# Varying a minibinder against a DUF3617 protein

The target was a DUF3617 domain-containing protein from the bacterial order Hyphomicrobiales.

Target sequence: MRTHLLLPLLLMMPIQAEALELTGRYGYAGEWAVTARLTEAEAAGSRRKRDFAGPVILKHLALCGPGEVAEKSGSLNLRRDGQRYAAMLTIGAESCAVTGTLAEDGVAFADCGRAGKIPLRLWLK

Starting minibinder, 85 residues: GQAIRLTAIDEKGNRFESEPMTVPLRPEITVEAKLTNIDDSSQVLDVRHRARLIGGEFRPLGPNASDAKTGKPVPARVRLEALPN

Modelled complex:
């Protein structure tokens, strides 16, 4: 009679959970400094493309007076494929689709619909 | 004053530059210039660049760019570059 019942080890195989810290510039002259802390939203061992999501903070580099709003927050959903990315940037009611290269000198244009196409650069911190 | 140049890059990667100019060292400036495609002088942007002087640097408030012939807005990344005096 076996009195020891071993619980089956539930093998959860998260291949990797990873934080992705991004820096960037947003706006026609990069007037908004971007910081984002993303975590892997879905881990898949056989996939090259990895999905990340998390908060983004935009801080204006020149607005500093009373009554001036110098900070915005939102979210970033990003799929990474090597140095390339595809992302959705959401700030308030605006959703902006963008593709680009994760590089300091990479210039991309975020399609914010009726708000137009707005320059964005994103790179690893 | 400070010598500067405006530069821009549009969605297609075309690069645009203004002639050098001198701006006053005031708390806020507005720079208006024509930027010409360095590889095709027939393409010109009208750029209006507002900036604040903070810590000895001109920080952008938010420029705009439009096609000089049609007046239509053009998505472009604009820079105000300080030049050596």
């Amino acid at each position: 009679m076996r009195t020891h019942l071993l619980l089956p080890l539930l093998l959860m195989m998260p291949i990797q959970a990873e934080a992705l810290e991004l820096t960037g510039r947003y706006g026609y002259a990069g007037e908004w400094a971007v910081t984002a802390r993303l975590t892997e939203a879905e881990a898949a061992g056989s996939r090259r493309k990895r999905d990340f999501a998390g908060p983004v903070i935009l801080k204006h580099l020149a607005l500093c007076g009373p009554g001036e709003v110098a900070e915005k927050s939102g979210s970033l959903n990003l799929r990474r494929d090597g140095q390339r990315y595809a992302a959705m940037l959401t700030i308030g009611a605006e959703s902006c689709a963008v593709t680009g290269t994760l590089a300091e000198d990479g210039v991309a244009f975020a399609d914010c619909g009726r708000a137009g196409k707005i320059p964005l650069r994103l790179w690893l911190k | 004053g400070q010598a500067i140049r405006l530069t821009a890059i549009d969605e297609k990667g075309n690069r645009f530059e203004s002639e050098p100019m001198t701006v006053p060292l005031r708390p806020e400036i507005t720079v208006e210039a024509k930027l010409t495609n360095i590889d095709d002088s027939s393409q010109v942007l009208d750029v209006r660049h507002r900036a604040r002087l903070i810590g000895g640097e001109f920080r952008p408030l938010g420029p705009n760019a439009s096609d000089a012939k049609t007046g239509k807005p053009v998505p472009a990344r604009v820079r105000l570059e300080a030049l050596p005096n």

The site on the target included a loop from Gly27 to Glu31, a stretch from His60 to Glu68, and a patch where nonpolar Val107, Phe109 and Pro119 lay alongside positively charged Lys117 and Arg121.

Every structure and effect on binding described here was computed rather than measured. Each step made one substitution in the parent, meaning the best design up to that point.

## 1. I9Y

Binder Ile9, in the first strand, only grazed target Val107 and Phe109. Compared with the parent, I9Y produced far looser predicted binding. The variant could not be placed reliably on the target, perhaps because an aromatic ring needed more room than this position offered.

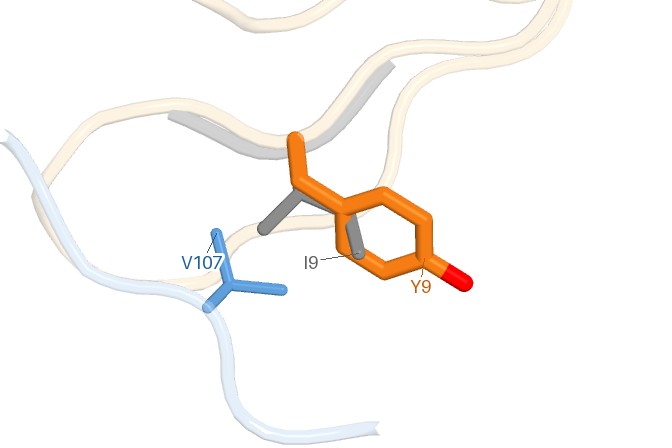
I9Y laid onto the parent's pose near target Val107, with the old side chain gray, the new one orange and the target blue. Each close-up shows one of several predicted models, with close polar atoms joined by dashes; the discussion ignores those that don't recur across predictions.

## 2. D10S

Next door, binder Asp10 made only light contact with target Phe109. With D10S introduced, predicted affinity fell sharply. No dependable pose emerged. So faint a contact hardly explained the loss, and the aspartate may instead have supported the binder's local shape.

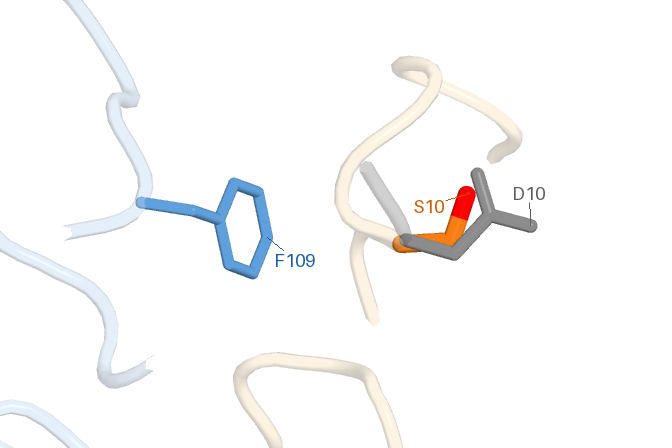
D10S overlaid on the parent's pose, beside target Phe109.

## 3. D10Y

D10Y replaced the same aspartate, at the edge of target Phe109, with a large aromatic residue. The target was predicted to be engaged far worse than by the parent. The pose was again uncertain. Since neither a small nor a large replacement served, aspartate's particular charge or geometry probably mattered.

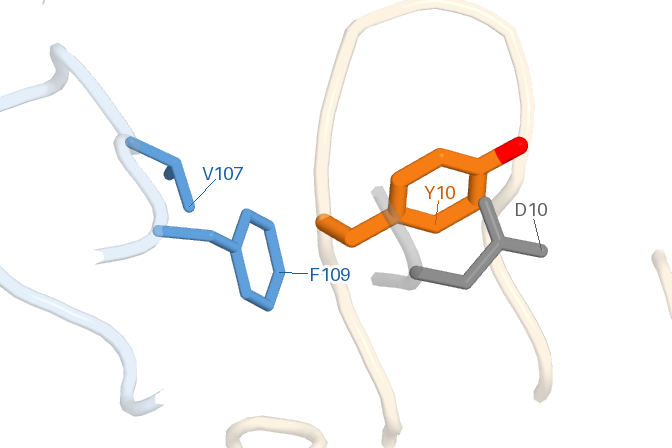
D10Y on the parent's pose, with target Val107 and Phe109.

## 4. R52Q

Binder Arg52, in the fifth strand, formed a salt bridge with target Glu68 and a hydrogen bond to the backbone of Ala62. R52Q gave much looser computed binding than the parent, with no convincing pose. Glutamine can donate hydrogen bonds, but it likely lacked the reach and charge to hold this target loop.

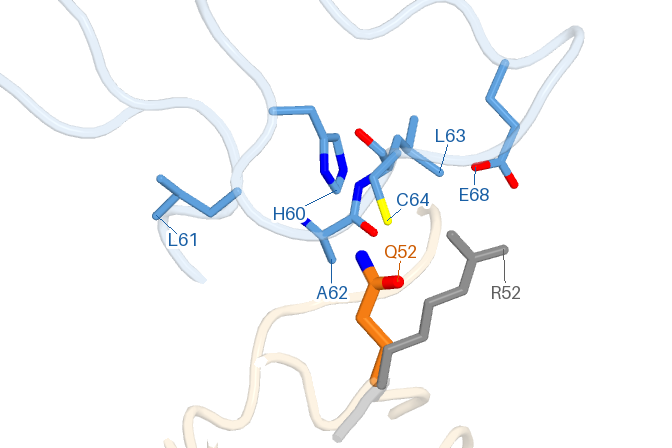
R52Q on the parent's pose, with target His60 through Cys64 and Glu68.

## 5. L61H

Binder Leu61, in the sixth strand, rested against target Ala62 and hydrogen-bonded through its backbone to His60. With L61H introduced, modelled affinity dropped steeply. The complex was too uncertain for contacts to be read, but a polar ring was plausibly a poor stand-in for leucine against alanine's methyl group.

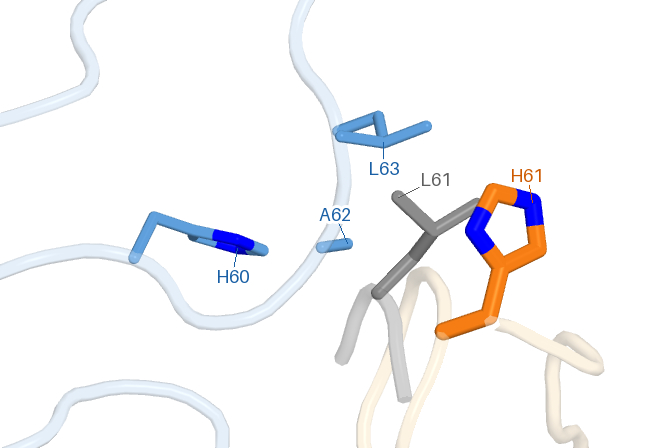
L61H near target His60, Ala62 and Leu63.

## 6. L61R

L61R put a long, charged side chain in place of that leucine, next to target His60 and Ala62. Predicted engagement was worse than the parent's. The backbone hydrogen bond survived, but position 61 lost its contact with Ala62, which binder Arg52 now leaned on. Leucine's nonpolar surface was probably missed.

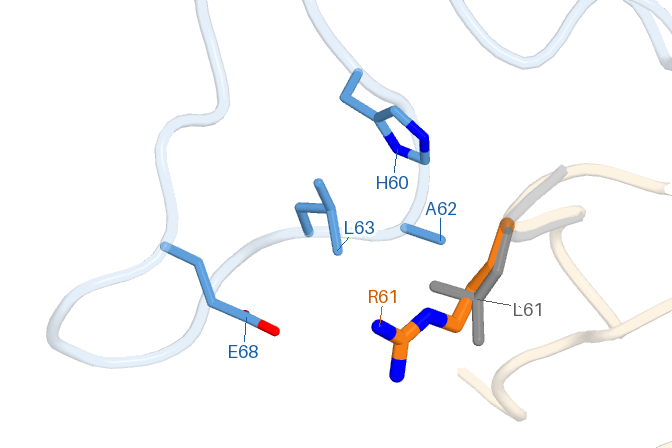
L61R with target His60, Ala62, Leu63 and Glu68.

## 7. R79E

Binder Arg79, in the seventh strand, had no consistent contact with the target. Reversing its charge with R79E produced tighter predicted binding, and the variant became the parent.

Glu79 found no steady partner either. Elsewhere, binder Ile9 settled against target Val107, while binder Arg77 traded its Val107 contact for a hydrogen bond to the backbone of target Gly106. Charges act at a distance, so a likely explanation was that glutamate suited nearby target Arg121 better than another arginine did.

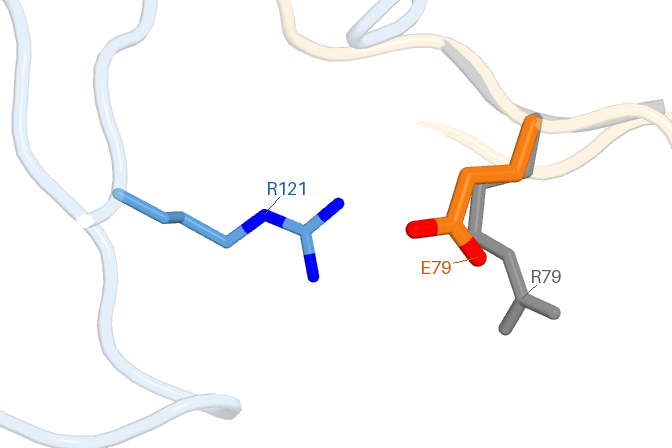
R79E and target Arg121.

## 8. L61M

In the new parent, binder Leu61 still lay against target Ala62. With L61M introduced, computed affinity held roughly steady, and leucine stayed. Methionine brushed target Glu31, His60, Ala62 and Leu63. Being flexible and nonpolar, it seemed able to fill much the same role.

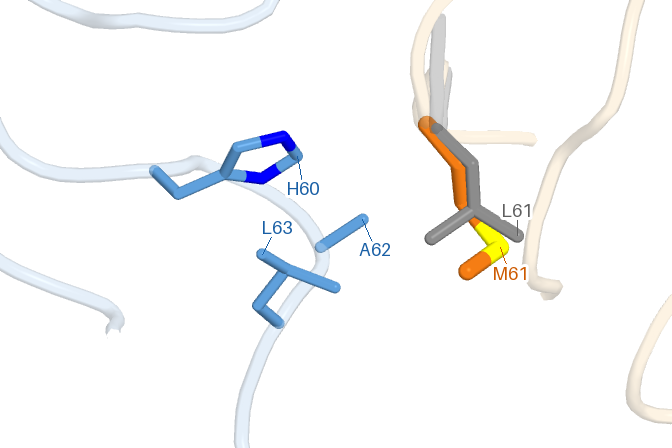
L61M beside target His60, Ala62 and Leu63.

## 9. L61F

L61F exchanged the leucine on target Ala62 for an aromatic residue. The target was engaged worse than by the parent in the prediction. Phenylalanine kept the Ala62 contact, so contacts alone did not explain the decline, though a rigid ring may have fitted less comfortably.

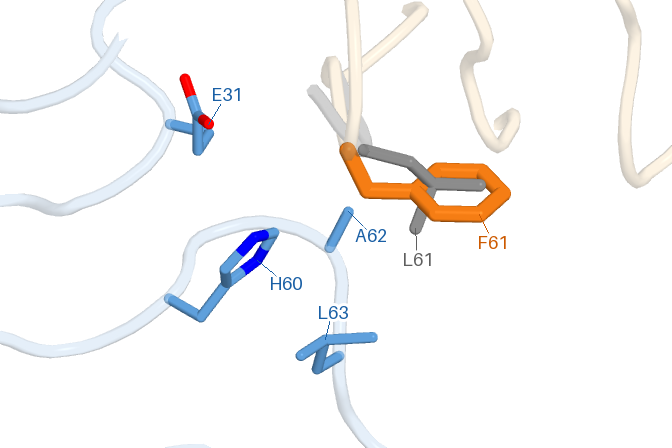
L61F among target Glu31, His60, Ala62 and Leu63.

## 10. E11R

From a binder loop, Glu11 lay against target Phe109 and Lys117, forming a salt bridge with the lysine. E11R produced far looser modelled binding than the parent, and no trustworthy pose. Facing Lys117 with a positive charge probably turned attraction into repulsion.

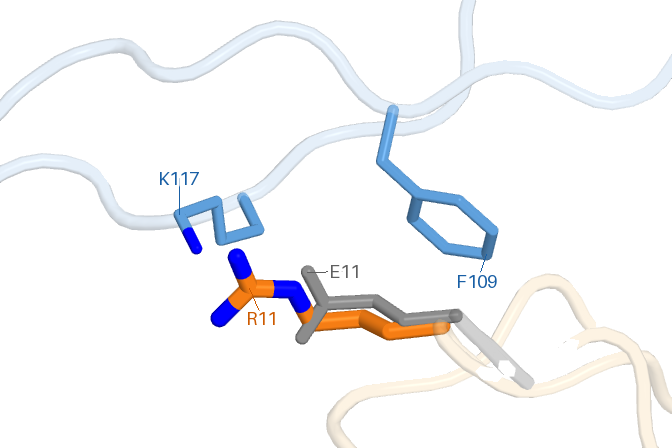
E11R laid onto the parent's pose, with target Phe109 and Lys117.

## 11. V78M

Binder Val78, in the seventh strand, shared a backbone-to-backbone hydrogen bond with target Tyr28. With V78M introduced, predicted affinity was about unchanged, so valine remained. The bond persisted and methionine added packing against Tyr28, but binder Ile9 lost its hold on target Val107. The gain and loss may have cancelled.

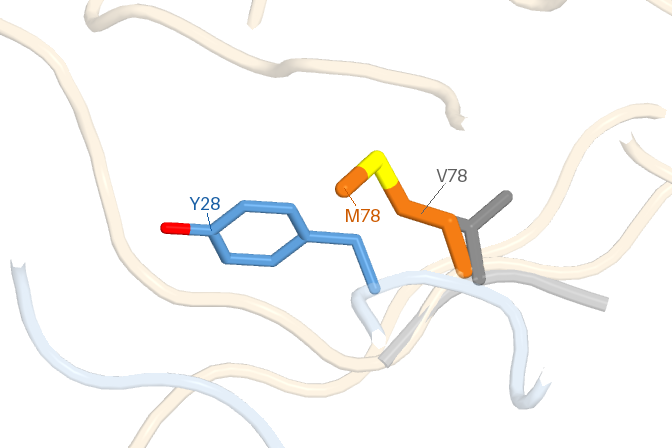
V78M next to target Tyr28.

## 12. I9V

Binder Ile9 sat against target Val107 in this parent, and I9V shortened it by one carbon. Modelled engagement was worse than the parent's. Valine only skimmed target Phe109 and was apparently too short to keep the Val107 contact.

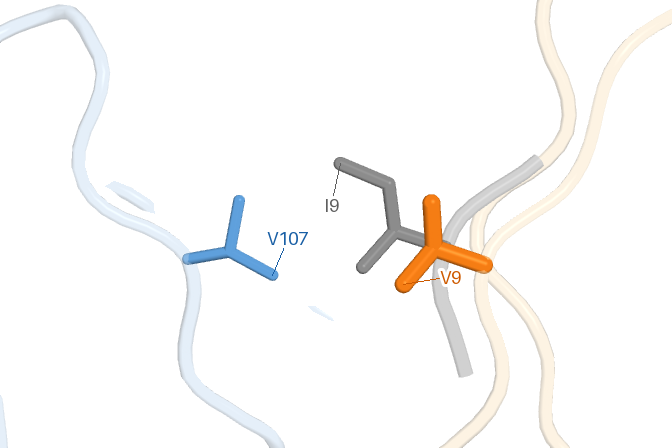
I9V and target Val107.

## 13. R59G

Binder Arg59, in the sixth strand, lay across the target's Leu61 and Ala62 and hydrogen-bonded to that leucine's backbone. Removing the side chain with R59G produced about equivalent predicted binding, and the parent was kept. Glycine scarcely reached Ala62, suggesting that the arginine's contacts had contributed little on balance.

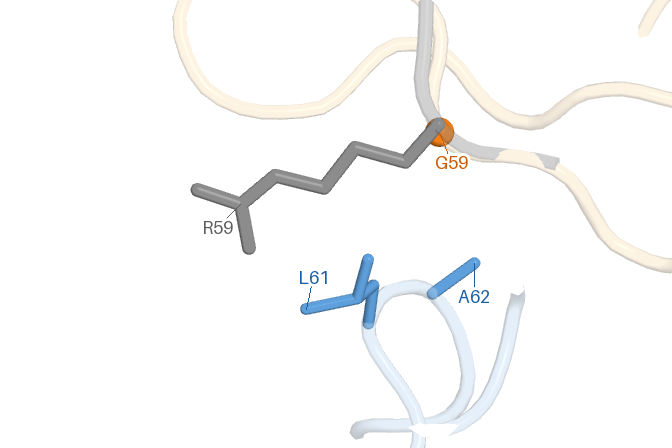
R59G with target Leu61 and Ala62.

## 14. P60Y

Binder Pro60 nestled against target Ala29 and Glu31. With P60Y introduced, expected affinity fell. Tyrosine retained the contact with Ala29 but lost Glu31. Proline's compact ring, or the restraint it places on the backbone, likely suited this target loop better.

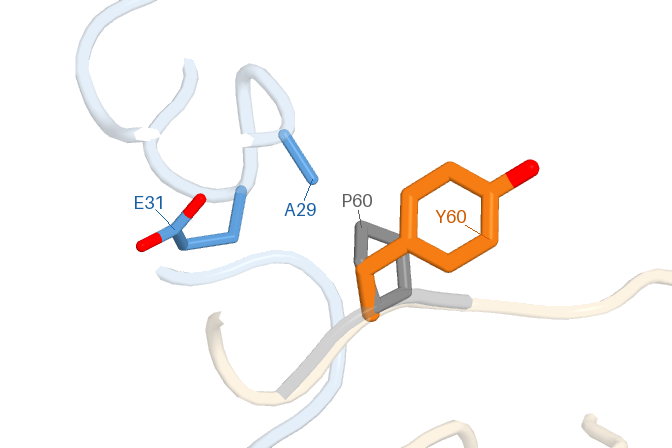
P60Y beside target Ala29 and Glu31.

## 15. L61H

L61H again replaced the binder leucine resting on target Ala62, this time in the parent carrying R79E. The target was predicted to be engaged worse than by that parent. The loss was milder than in step 5, and histidine lay against target Ala62 and Leu63. Even so, its polar ring was probably a poor match for those nonpolar neighbours.

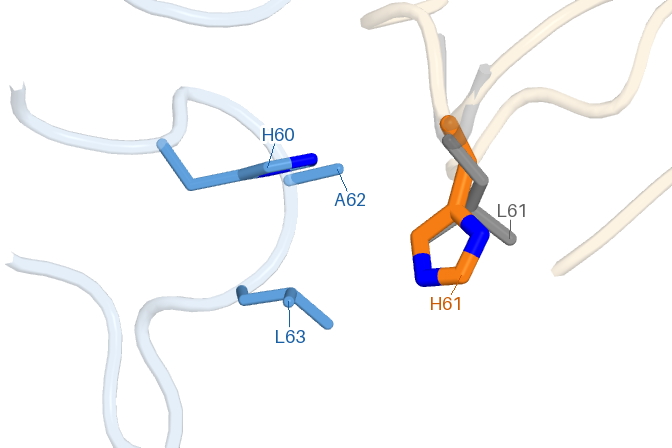
L61H with target His60, Ala62 and Leu63.

## 16. R77L

Binder Arg77, in the seventh strand, touched target Pro119 and hydrogen-bonded to the backbone of Gly106, with its charge close to target Arg121. R77L produced tighter predicted binding than the parent and was carried forward.

Leucine packed among target Ala29, Val107, Pro119 and Arg121, and binder Glu79 now formed a salt bridge with Arg121. Nonpolar packing and relief from repulsion probably outweighed the loss of both the Gly106 hydrogen bond and binder Ile9's close contact with Val107.

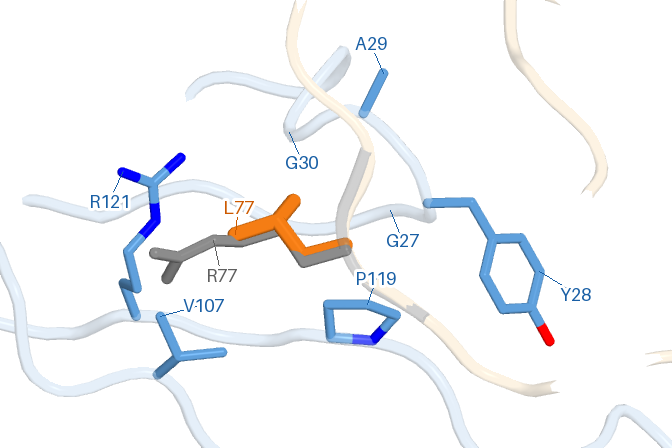
R77L among target Gly27 through Gly30, Val107, Pro119 and Arg121.

## 17. K72E

Binder Lys72 sat in a loop with no lasting target contact. With K72E introduced, computed affinity stayed about level, and the substitution was not kept. Glutamate also found no partner, presumably lying too far from the target for its charge to count.

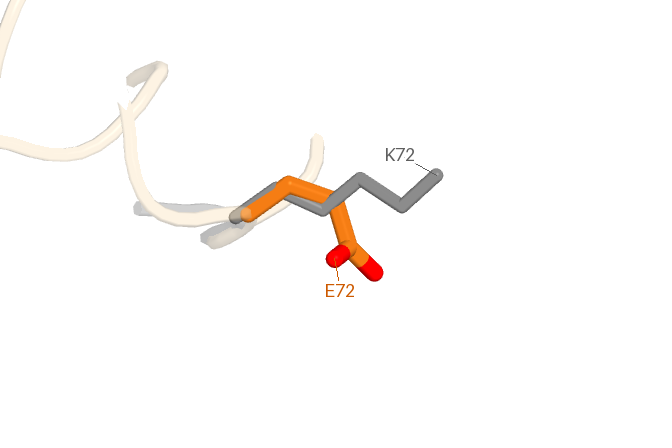
K72E, with no target residue near enough to be drawn.

## 18. E11Q

E11Q neutralised the binder glutamate that touched target Phe109 and formed a salt bridge with Lys117. Predicted engagement was about as good as the parent's, and Glu11 stayed. Glutamine kept the packing on both residues without the salt bridge. Together with E11R, this suggested that avoiding a positive charge mattered more here than supplying a negative one.

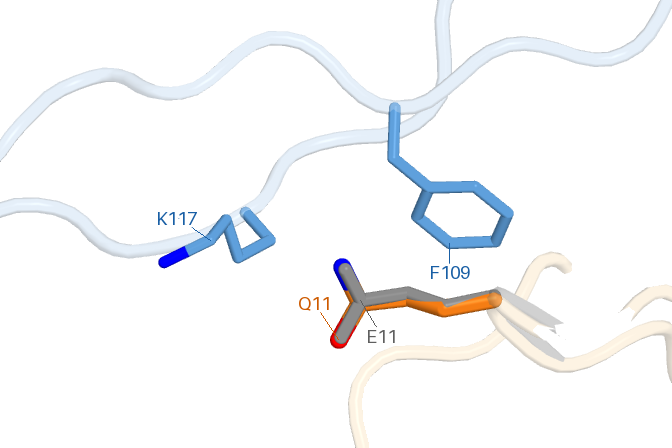
E11Q beside target Phe109 and Lys117.

## 19. I9V

I9V returned in the parent carrying R77L/R79E, where binder Ile9 only brushed target Val107 and Phe109. It produced roughly equivalent modelled binding, and the parent stood. Valine kept a faint contact with Phe109. Unlike in step 12, there was no close Val107 contact to lose, which may explain the difference.

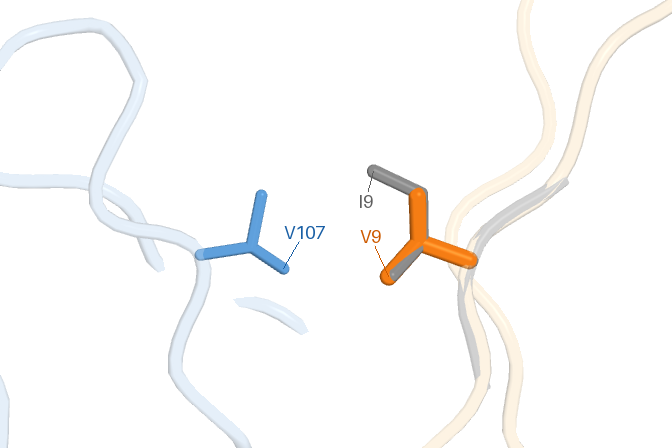
I9V near target Val107.

## What the target wants from a binder

The best design carried R77L/R79E and was predicted to bind far better than the starting design, with a confidently modelled interface.

Final sequence: GQAIRLTAIDEKGNRFESEPMTVPLRPEITVEAKLTNIDDSSQVLDVRHRARLIGGEFRPLGPNASDAKTGKPVPALVELEALPN

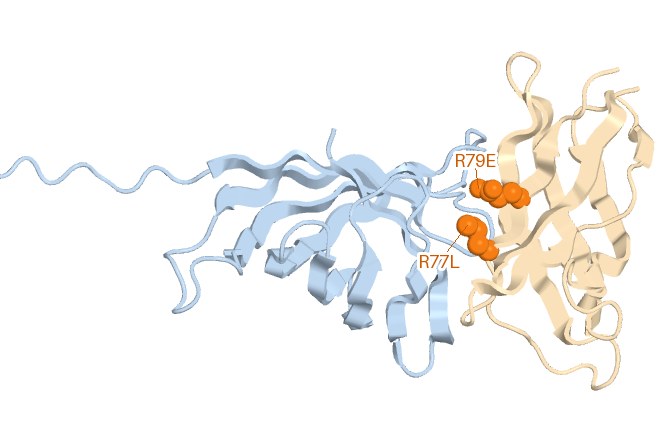
The final complex, with the target pale blue, the binder pale orange and the side chains changed by R77L/R79E as orange spheres.

The predictions favored a binder that respected the target's charges. Near target Arg121, that meant nonpolar leucine at binder position 77, reaching Ala29, Val107 and Pro119 as well, and glutamate at 79. Opposite target Lys117 and Phe109, position 11 accepted glutamate or glutamine. Arginine was the residue to avoid at all three positions, yet it was strongly preferred over glutamine at 52, facing target Glu68.

Shape mattered too. The predictions favored leucine or methionine at binder position 61, beside target Ala62, over rings or a positive charge. They also favored proline at 60, against target Ala29 and Glu31, and aspartate at 10 despite its slight contact. Isoleucine was the safest choice at 9, where tyrosine was heavily penalised and valine's effect depended on the parent.

Binder position 78 offered a backbone hydrogen bond to target Tyr28 with either valine or methionine, while Arg59 and Lys72 each tolerated a drastic substitution. Binder Ile54 on target Ala62, Pro63 on target Tyr28 and Ala29, and Pro75 on target Phe109 and Lys117 completed the modelled interface, but they were never varied, so their preferences remained unknown.